# Designing a minibinder for an Aha1-like domain

How does a small protein cover a patch of aromatic and other hydrophobic side chains while also satisfying the polar groups among them? Burying the rings is generally rewarding, but burying a carboxylate or an amide without a partner is costly. That is the problem at this site on Activator of Hsp90 ATPase homologue 1/2-like C-terminal domain-containing protein, where helices and strands both present such a mixture.

Target sequence: MKNQTYQIDIQAPASVVFHKMLDKETYKLWTSEFNPTSDYEGGWNKGDKIYFIGQNKEGKREGMVAKILENIPNEFVSIYHYGILDGDIEITEGPAVESWAGGTENYHFKEHNGITNVTVKVDTTEEYLSYFYETWPKALSRLKEICE

Starting binder, 82 residues: MVEEIKKKLTPEEREIFEKLYKKMEEESNFLGMIFPGGFHPRPAELVLKAAGVENVTEKDKKIAEKIMKDLPKLNIERLKNQ

Computed backbone of the complex, before any changes:
Amino acid sequence: MKNQTYQIDIQAPASVVFHKMLDKETYKLWTSEFNPTSDYEGGWNKGDKIYFIGQNKEGKREGMVAKILENIPNEFVSIYHYGILDGDIEITEGPAVESWAGGTENYHFKEHNGITNVTVKVDTTEEYLSYFYETWPKALSRLKEICE
Amino acid sequence: MVEEIKKKLTPEEREIFEKLYKKMEEESNFLGMIFPGGFHPRPAELVLKAAGVENVTEKDKKIAEKIMKDLPKLNIERLKNQ
């Protein structure tokens, strides 16, 4: 995997940006660029298990199994990805997870003069580097629109 | 790009490739879903069964795993054209 970095400046306080990023209804909106059915189940507190989910063609939920490594309100969130969710079944070992399990998704929020810089640092499998390079800016632009 | 990938495959491998590729074109999340945290591929056995391969063998899984290393390139191009 390779670690990719994305940034955007949003004309809003860090508290607004942080909450709009994580709140369920706005989370679904800005992450729809990756997956139209994007959602989550779980909590954002340090140590919480969280599932990042969508629905397949048959309406069955599928997703990623993750853990919140750190949450410093309005400043930092770290997410550790370690499994696949297939309906109610967690898959944390084997060929489907070996290439990406243990990757992190990190968000940094730094406010200066009413403007919040959001820096995203995410581990990405090499096959998808170009896709995420093009898609992350679109998703962050939607977050900006939601916050401003 | 499809023809370049197929040229590198044996006839047996091409047969599985055609089944997976057809299914990938029919279902947007056939190979797996994309999230901010990444793409996670479905297990090879589930992909093969969904593509109509019954009685999946270990040989079938190895072929599918080989092909699924190349399928992301095709999937990325398809997603860009949505």
């Amino acid at each position: 995997m390779k670690n990719q970095t994305y940034q955007i400046d949003i004309q809003a306080p860090a508290s607004v940006v942080f909450h709009k990023m994580l709140d369920k209804e706005t989370y679904k909106l800005w992450t729809s660029e990756f997956n139209p059915t994007s959602d989550y189940e779980g909590g954002w507190n340090k140590g919480d298990k969280i599932y990042f989910i969508g629905q397949n063609k048959e309406g069955k939920r599928e997703g990623m199994v993750a853990k919140i490594l750190e949450n410093i309100p309005n400043e930092f969130v770290s997410i550790y990805h370690y499994g696949i969710l297939d309906g109610d079944i967690e898959i944390t070992e084997g060929p489907a997870v070996e290439s990406w399990a243990g990757g992190t998704e990190n968000y940094h929020f730094k406010e200066h003069n009413g403007i919040t810089n959001v820096t995203v640092k995410v581990d990405t499998t090499e096959e998808y580097l170009s896709y995420f390079y093009e898609t992350w800016p679109k998703a962050l632009s939607r977050l900006k629109e939601i916050c401003e | 790009m499809v023809e370049e990938i197929k040229k590198k495959l044996t006839p047996e491998e091409r047969e599985i490739f055609e089944k997976l590729y057809k299914k990938m074109e029919e279902e947007s999340n056939f190979l797996g879903m994309i999230f901010p945290g990444g793409f996670h591929p479905r297990p090879a056995e589930l992909v093969l069964k969904a593509a109509g391969v019954e009685n999946v063998t270990e040989k079938d899984k190895k072929i599918a795993e080989k092909i699924m290393k190349d399928l992301p390139k095709l999937n990325i191009e398809r997603l860009k054209n949505q």

All structures and outcomes here are computed predictions, with no experimental check behind them.

The starting binder meets the site with two strands and their connecting loop, spanning M33 to H40, while its fourth helix lies against target Y128 and Y131. Each step mutates the incumbent, meaning the best binder so far, and is compared with it.

Step 1. N29A changes a loop asparagine that has no consistent contact with the target. The variant is predicted to bind far worse and cannot be placed reliably on the site. Contacts do not explain this, though the asparagine may help shape the binder's own loop.

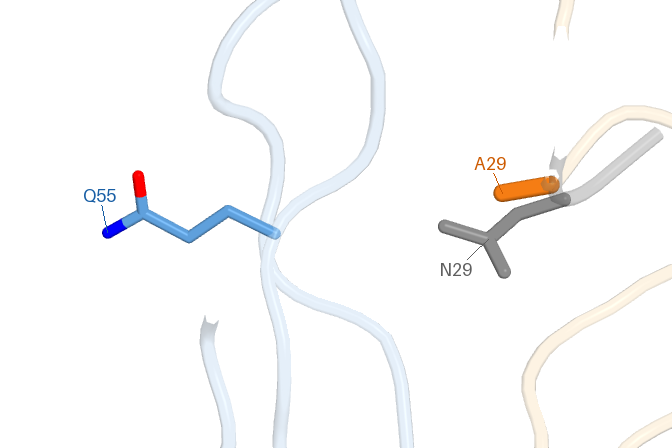
N29A near target Q55, with the old side chain in gray, the new one in orange and target residues in blue. Only one of the repeated predictions is pictured each time, with dashes for its possible hydrogen bonds; the text counts only contacts that most of the models share.

Step 2. I34V shortens a first-strand isoleucine that rests against target F34, Y131 and F132. Predicted binding is essentially unchanged, and the incumbent stays. Valine reaches the same rings, suggesting that the extra carbon adds little here.

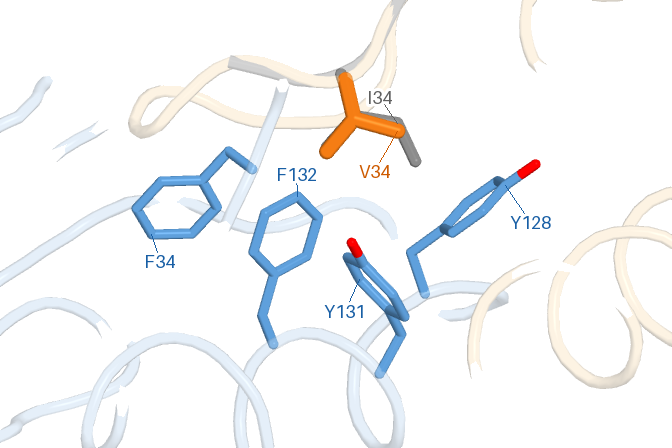
I34V among target F34, Y128, Y131 and F132.

Step 3. I34P puts proline in that same position facing the target's aromatic cluster. It scores far below the incumbent, and no dependable binding mode emerges. Proline lacks a backbone NH and restricts the backbone's angles, so it probably distorts a strand that isoleucine and valine both suit.

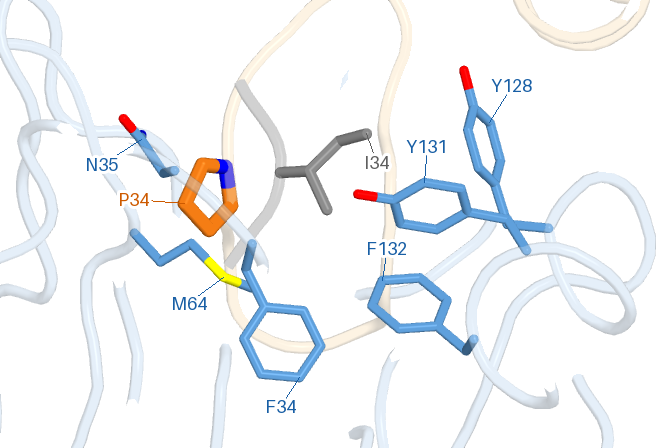
I34P laid onto the incumbent's pose, with target F34, N35, Y131 and F132.

Step 4. P36L and G37L alter the loop between the strands, where the proline nestles against target T31, F34 and W136 and the glycine backbone hydrogen bonds to target E105. The pair is expected to reduce affinity greatly. The binder's placement becomes uncertain. Two leucines may overcrowd or reshape the turn, but this step cannot separate their effects.

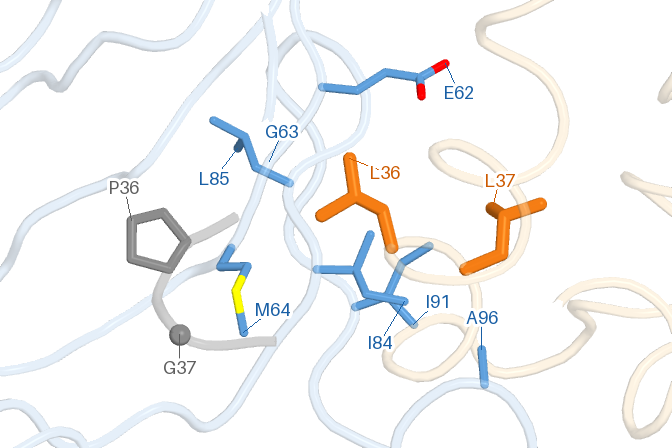
P36L and G37L laid onto the incumbent's pose, with target E62, G63, M64 and I84.

Step 5. M33A trims a first-strand methionine that lies along target G54, Q55, N56 and E62. Predicted binding is weaker. Alanine touches only E62 of that group, so the position seems to need reach.

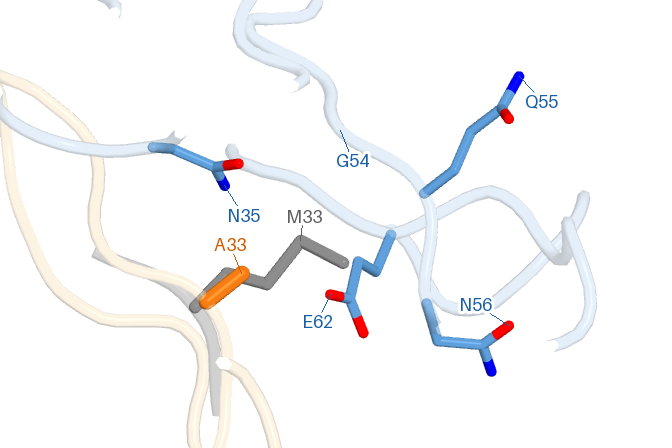
M33A beside target G54, Q55, N56 and E62.

Step 6. P36L alone replaces the proline next to target T31, F34 and W136. It is computed to be strongly unfavorable, with no reliable bound arrangement. This mutation therefore suffices for a loss like that in step 4, probably because the compact ring both sets the turn and fits the surface.

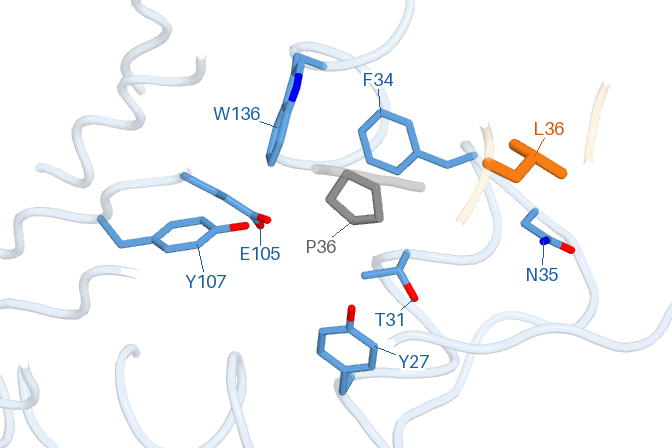
P36L laid onto the incumbent's pose, with target T31, F34 and W136.

Step 7. F35L swaps out a first-strand phenylalanine that contacts target F52, I53, G63 and M64. The variant is predicted to bind better and becomes the incumbent. Leucine keeps target F52 and I53 and picks up target N35 and S38, while binder I34 shifts from target F34 to Y128. A smaller, more flexible hydrophobic group may let the strand settle more comfortably.

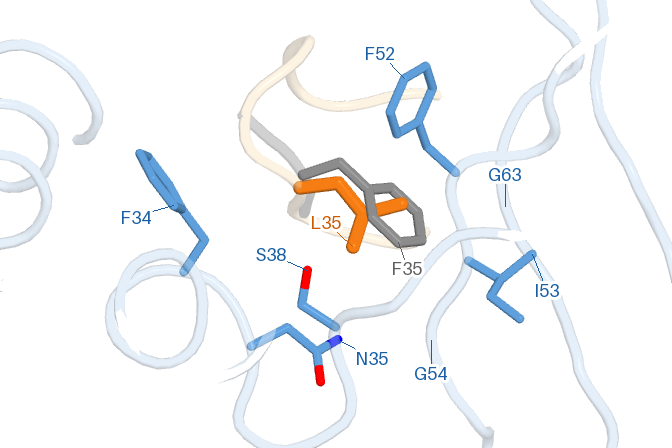
F35L with target N35, S38, F52 and I53.

Step 8. I76W enlarges a fourth-helix residue that now leans on target Y128. It scores below the incumbent. Tryptophan reaches target S130, Y131 and E134, but binder N75 loses its hydrogen bond to target Y128, and binder L79 and L46 part from target Y131 and D86, respectively. The large ring appears to gain contacts at the expense of others.

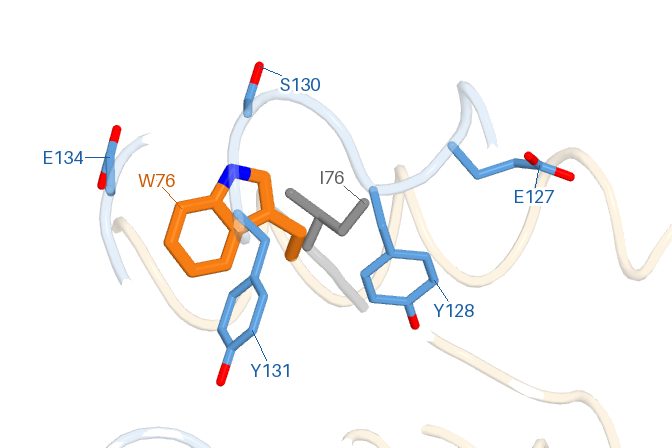
I76W with target Y128, S130, Y131 and E134.

Step 9. H40V replaces a second-strand histidine lying against target M64 and W100. The mutation is expected to enhance affinity and is carried forward. Valine keeps both partners and adds target G63 and I84. Binder I34 gains a backbone hydrogen bond to target N35, although binder P43 and L79 lose contacts. A nonpolar, strand-favoring residue plausibly suits this greasy patch better than a polar ring.

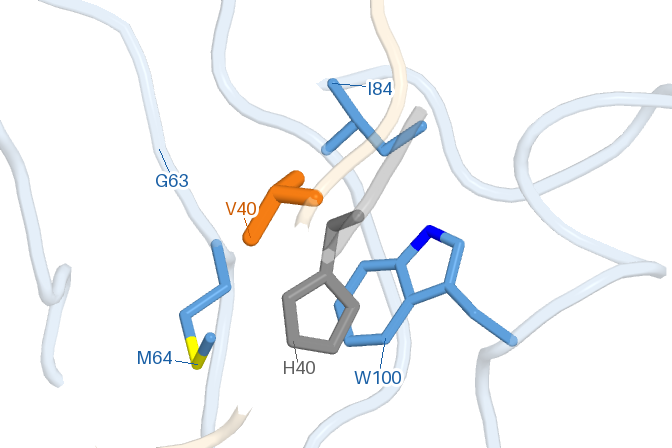
H40V among target G63, M64, I84 and W100.

Step 10. M33Q puts an amide in place of the methionine running along target G54, Q55, N56 and E62. The variant scores about level with the incumbent and is not kept. Glutamine hydrogen bonds to target N35, E62 and the backbone of Q55. Those bonds may only repay the cost of stripping water from the polar groups.

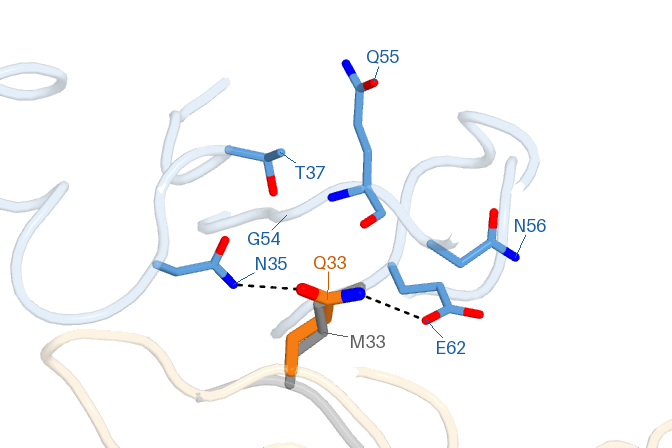
M33Q with target N35, G54, Q55 and E62.

Step 11. M33S and I34V shorten both that methionine and the isoleucine touching target Y128, Y131 and F132. Together they are computed to be unfavorable. Serine makes only a hydrogen bond to target E62, while valine retains aromatic contacts and the backbone bond to target N35. Lost reach at position 33 would fit steps 2 and 5, but serine's effect is not isolated.

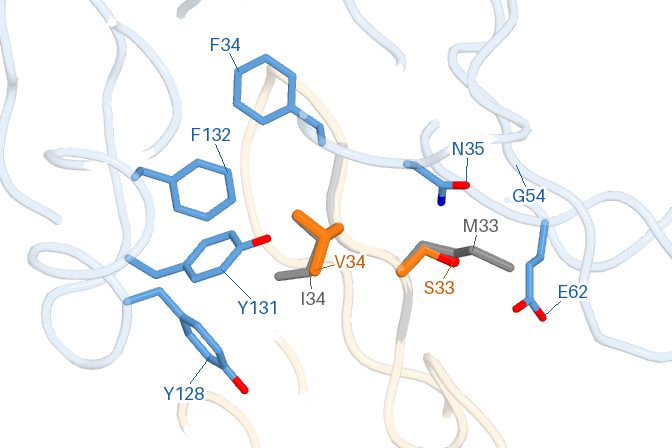
M33S and I34V with target F34, N35, E62, Y131 and F132.

Step 12. I34Y introduces a ring where isoleucine meets target Y128, Y131 and F132 and bonds through its backbone to target N35. Predicted binding is much weaker. Tyrosine touches the same aromatics, but the backbone bond disappears and binder I76 loses target Y128. The added bulk probably pushes the binder out of its close fit.

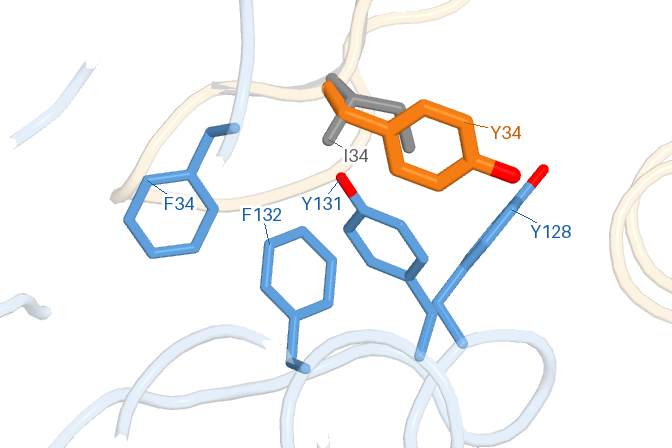
I34Y among target F34, Y128, Y131 and F132.

Step 13. M33Q returns, paired with P72L. The methionine lies along target G54 to N56 and E62, and the proline, in the fourth helix, touches target E127 and Y128. The pair scores above the incumbent, and both mutations are kept. Glutamine repeats its earlier hydrogen bonds, and leucine rests on target Y128. Binder K69 now reaches target E127, while binder K80 loses its salt bridge to target E134. Since M33Q alone is neutral, P72L appears to make the difference, perhaps by giving a more regular helix, though it may need the glutamine to do so.

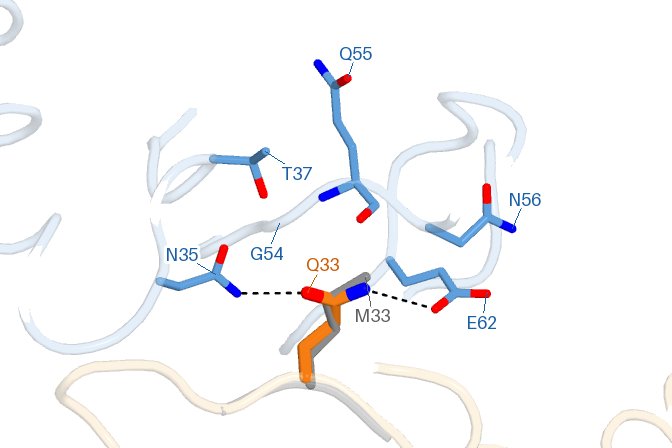
M33Q beside target N35, G54, Q55 and E62.

Step 14. P36F places an aromatic side chain in the loop, where proline contacts target T31, F34 and W136. The variant is predicted to bind far worse, and its position on the target is unresolved. As with leucine, hydrophobic bulk seems no substitute for proline's shape.

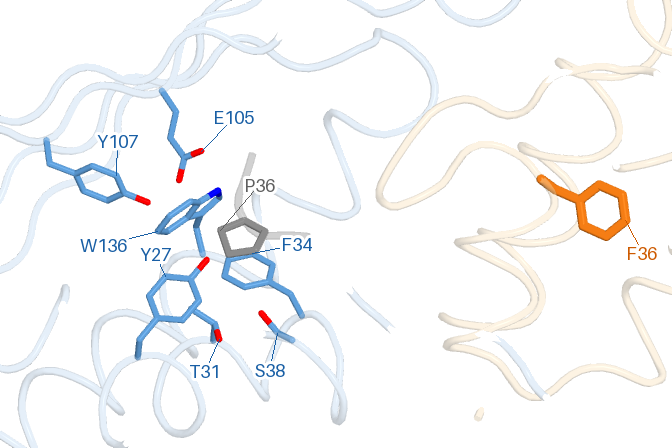
P36F laid onto the incumbent's pose, with target T31, F34 and W136.

Step 15. E27L removes the charge from a loop residue touching target K57. This is computed to be highly unfavorable. Leucine still meets the lysine, but binder Q33 and F39 lose hydrogen bonds to target Q55 and W100, respectively, and binder E65 leaves target P95. Attraction between glutamate and lysine may help position the loop, although no salt bridge is modelled there.

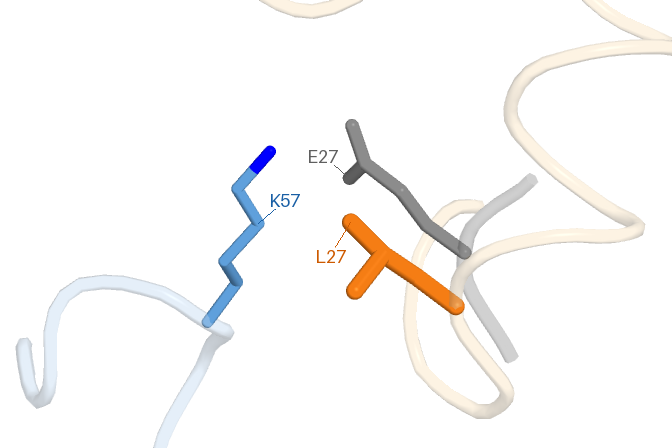
E27L next to target K57.

Step 16. G37H adds a side chain to the loop glycine, which only grazes target M64, H81, E105, V122 and D123. The mutation is expected to reduce affinity. Histidine hydrogen bonds to target Y27 and E105, and through its backbone to target H81. However, binder L35 loses target M64, and binder F39 loses its backbone bond to target W100. Making room for the ring likely disturbs the flanking strands.

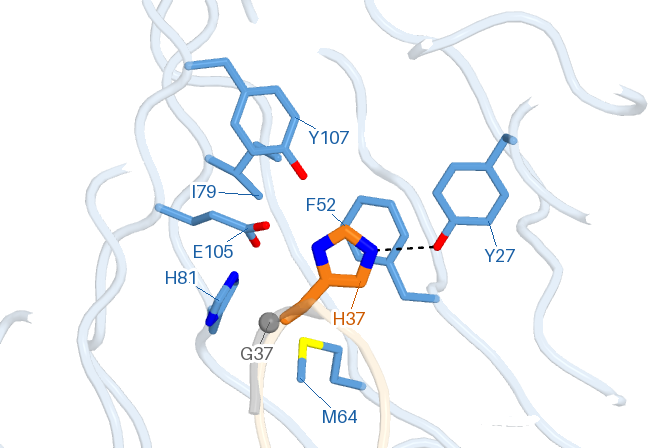
G37H with target Y27, F52, M64, H81 and E105.

The best design is the one from step 13, carrying M33Q, F35L, H40V and P72L. It is predicted to bind far better than the start, and its interface is modelled with confidence.

Final sequence: MVEEIKKKLTPEEREIFEKLYKKMEEESNFLGQILPGGFVPRPAELVLKAAGVENVTEKDKKIAEKIMKDLLKLNIERLKNQ

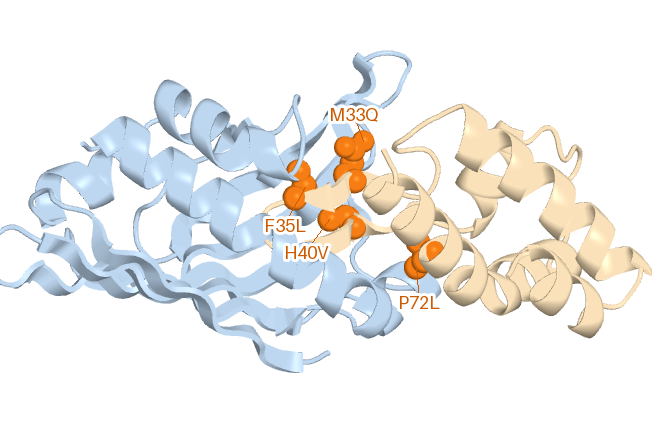
The final complex, with the target in pale blue, the binder in pale orange and side chains that differ from the start as orange spheres.

For this target, the predictions favor a compact turn flanked by modestly sized hydrophobic side chains. In the binder, that means keeping P36 against target T31, F34 and W136, with glycine at 37. Around the turn, they favor isoleucine or valine at 34 against target Y131 and F132, leucine at 35 against target F52 and I53, and valine at 40 against target M64, I84 and W100.

Toward the polar side, the predictions prefer a long side chain at binder position 33, either methionine or glutamine, and glutamate at 27 beside target K57. Binder N29 is worth keeping despite its lack of steady contact. On the fourth helix, the favored design covers target Y128 with aliphatic L72 and I76. The changes to avoid are proline at 34, short residues at 33, bulk in the turn and large rings at 34 or 76, where new contacts can come at the cost of existing hydrogen bonds.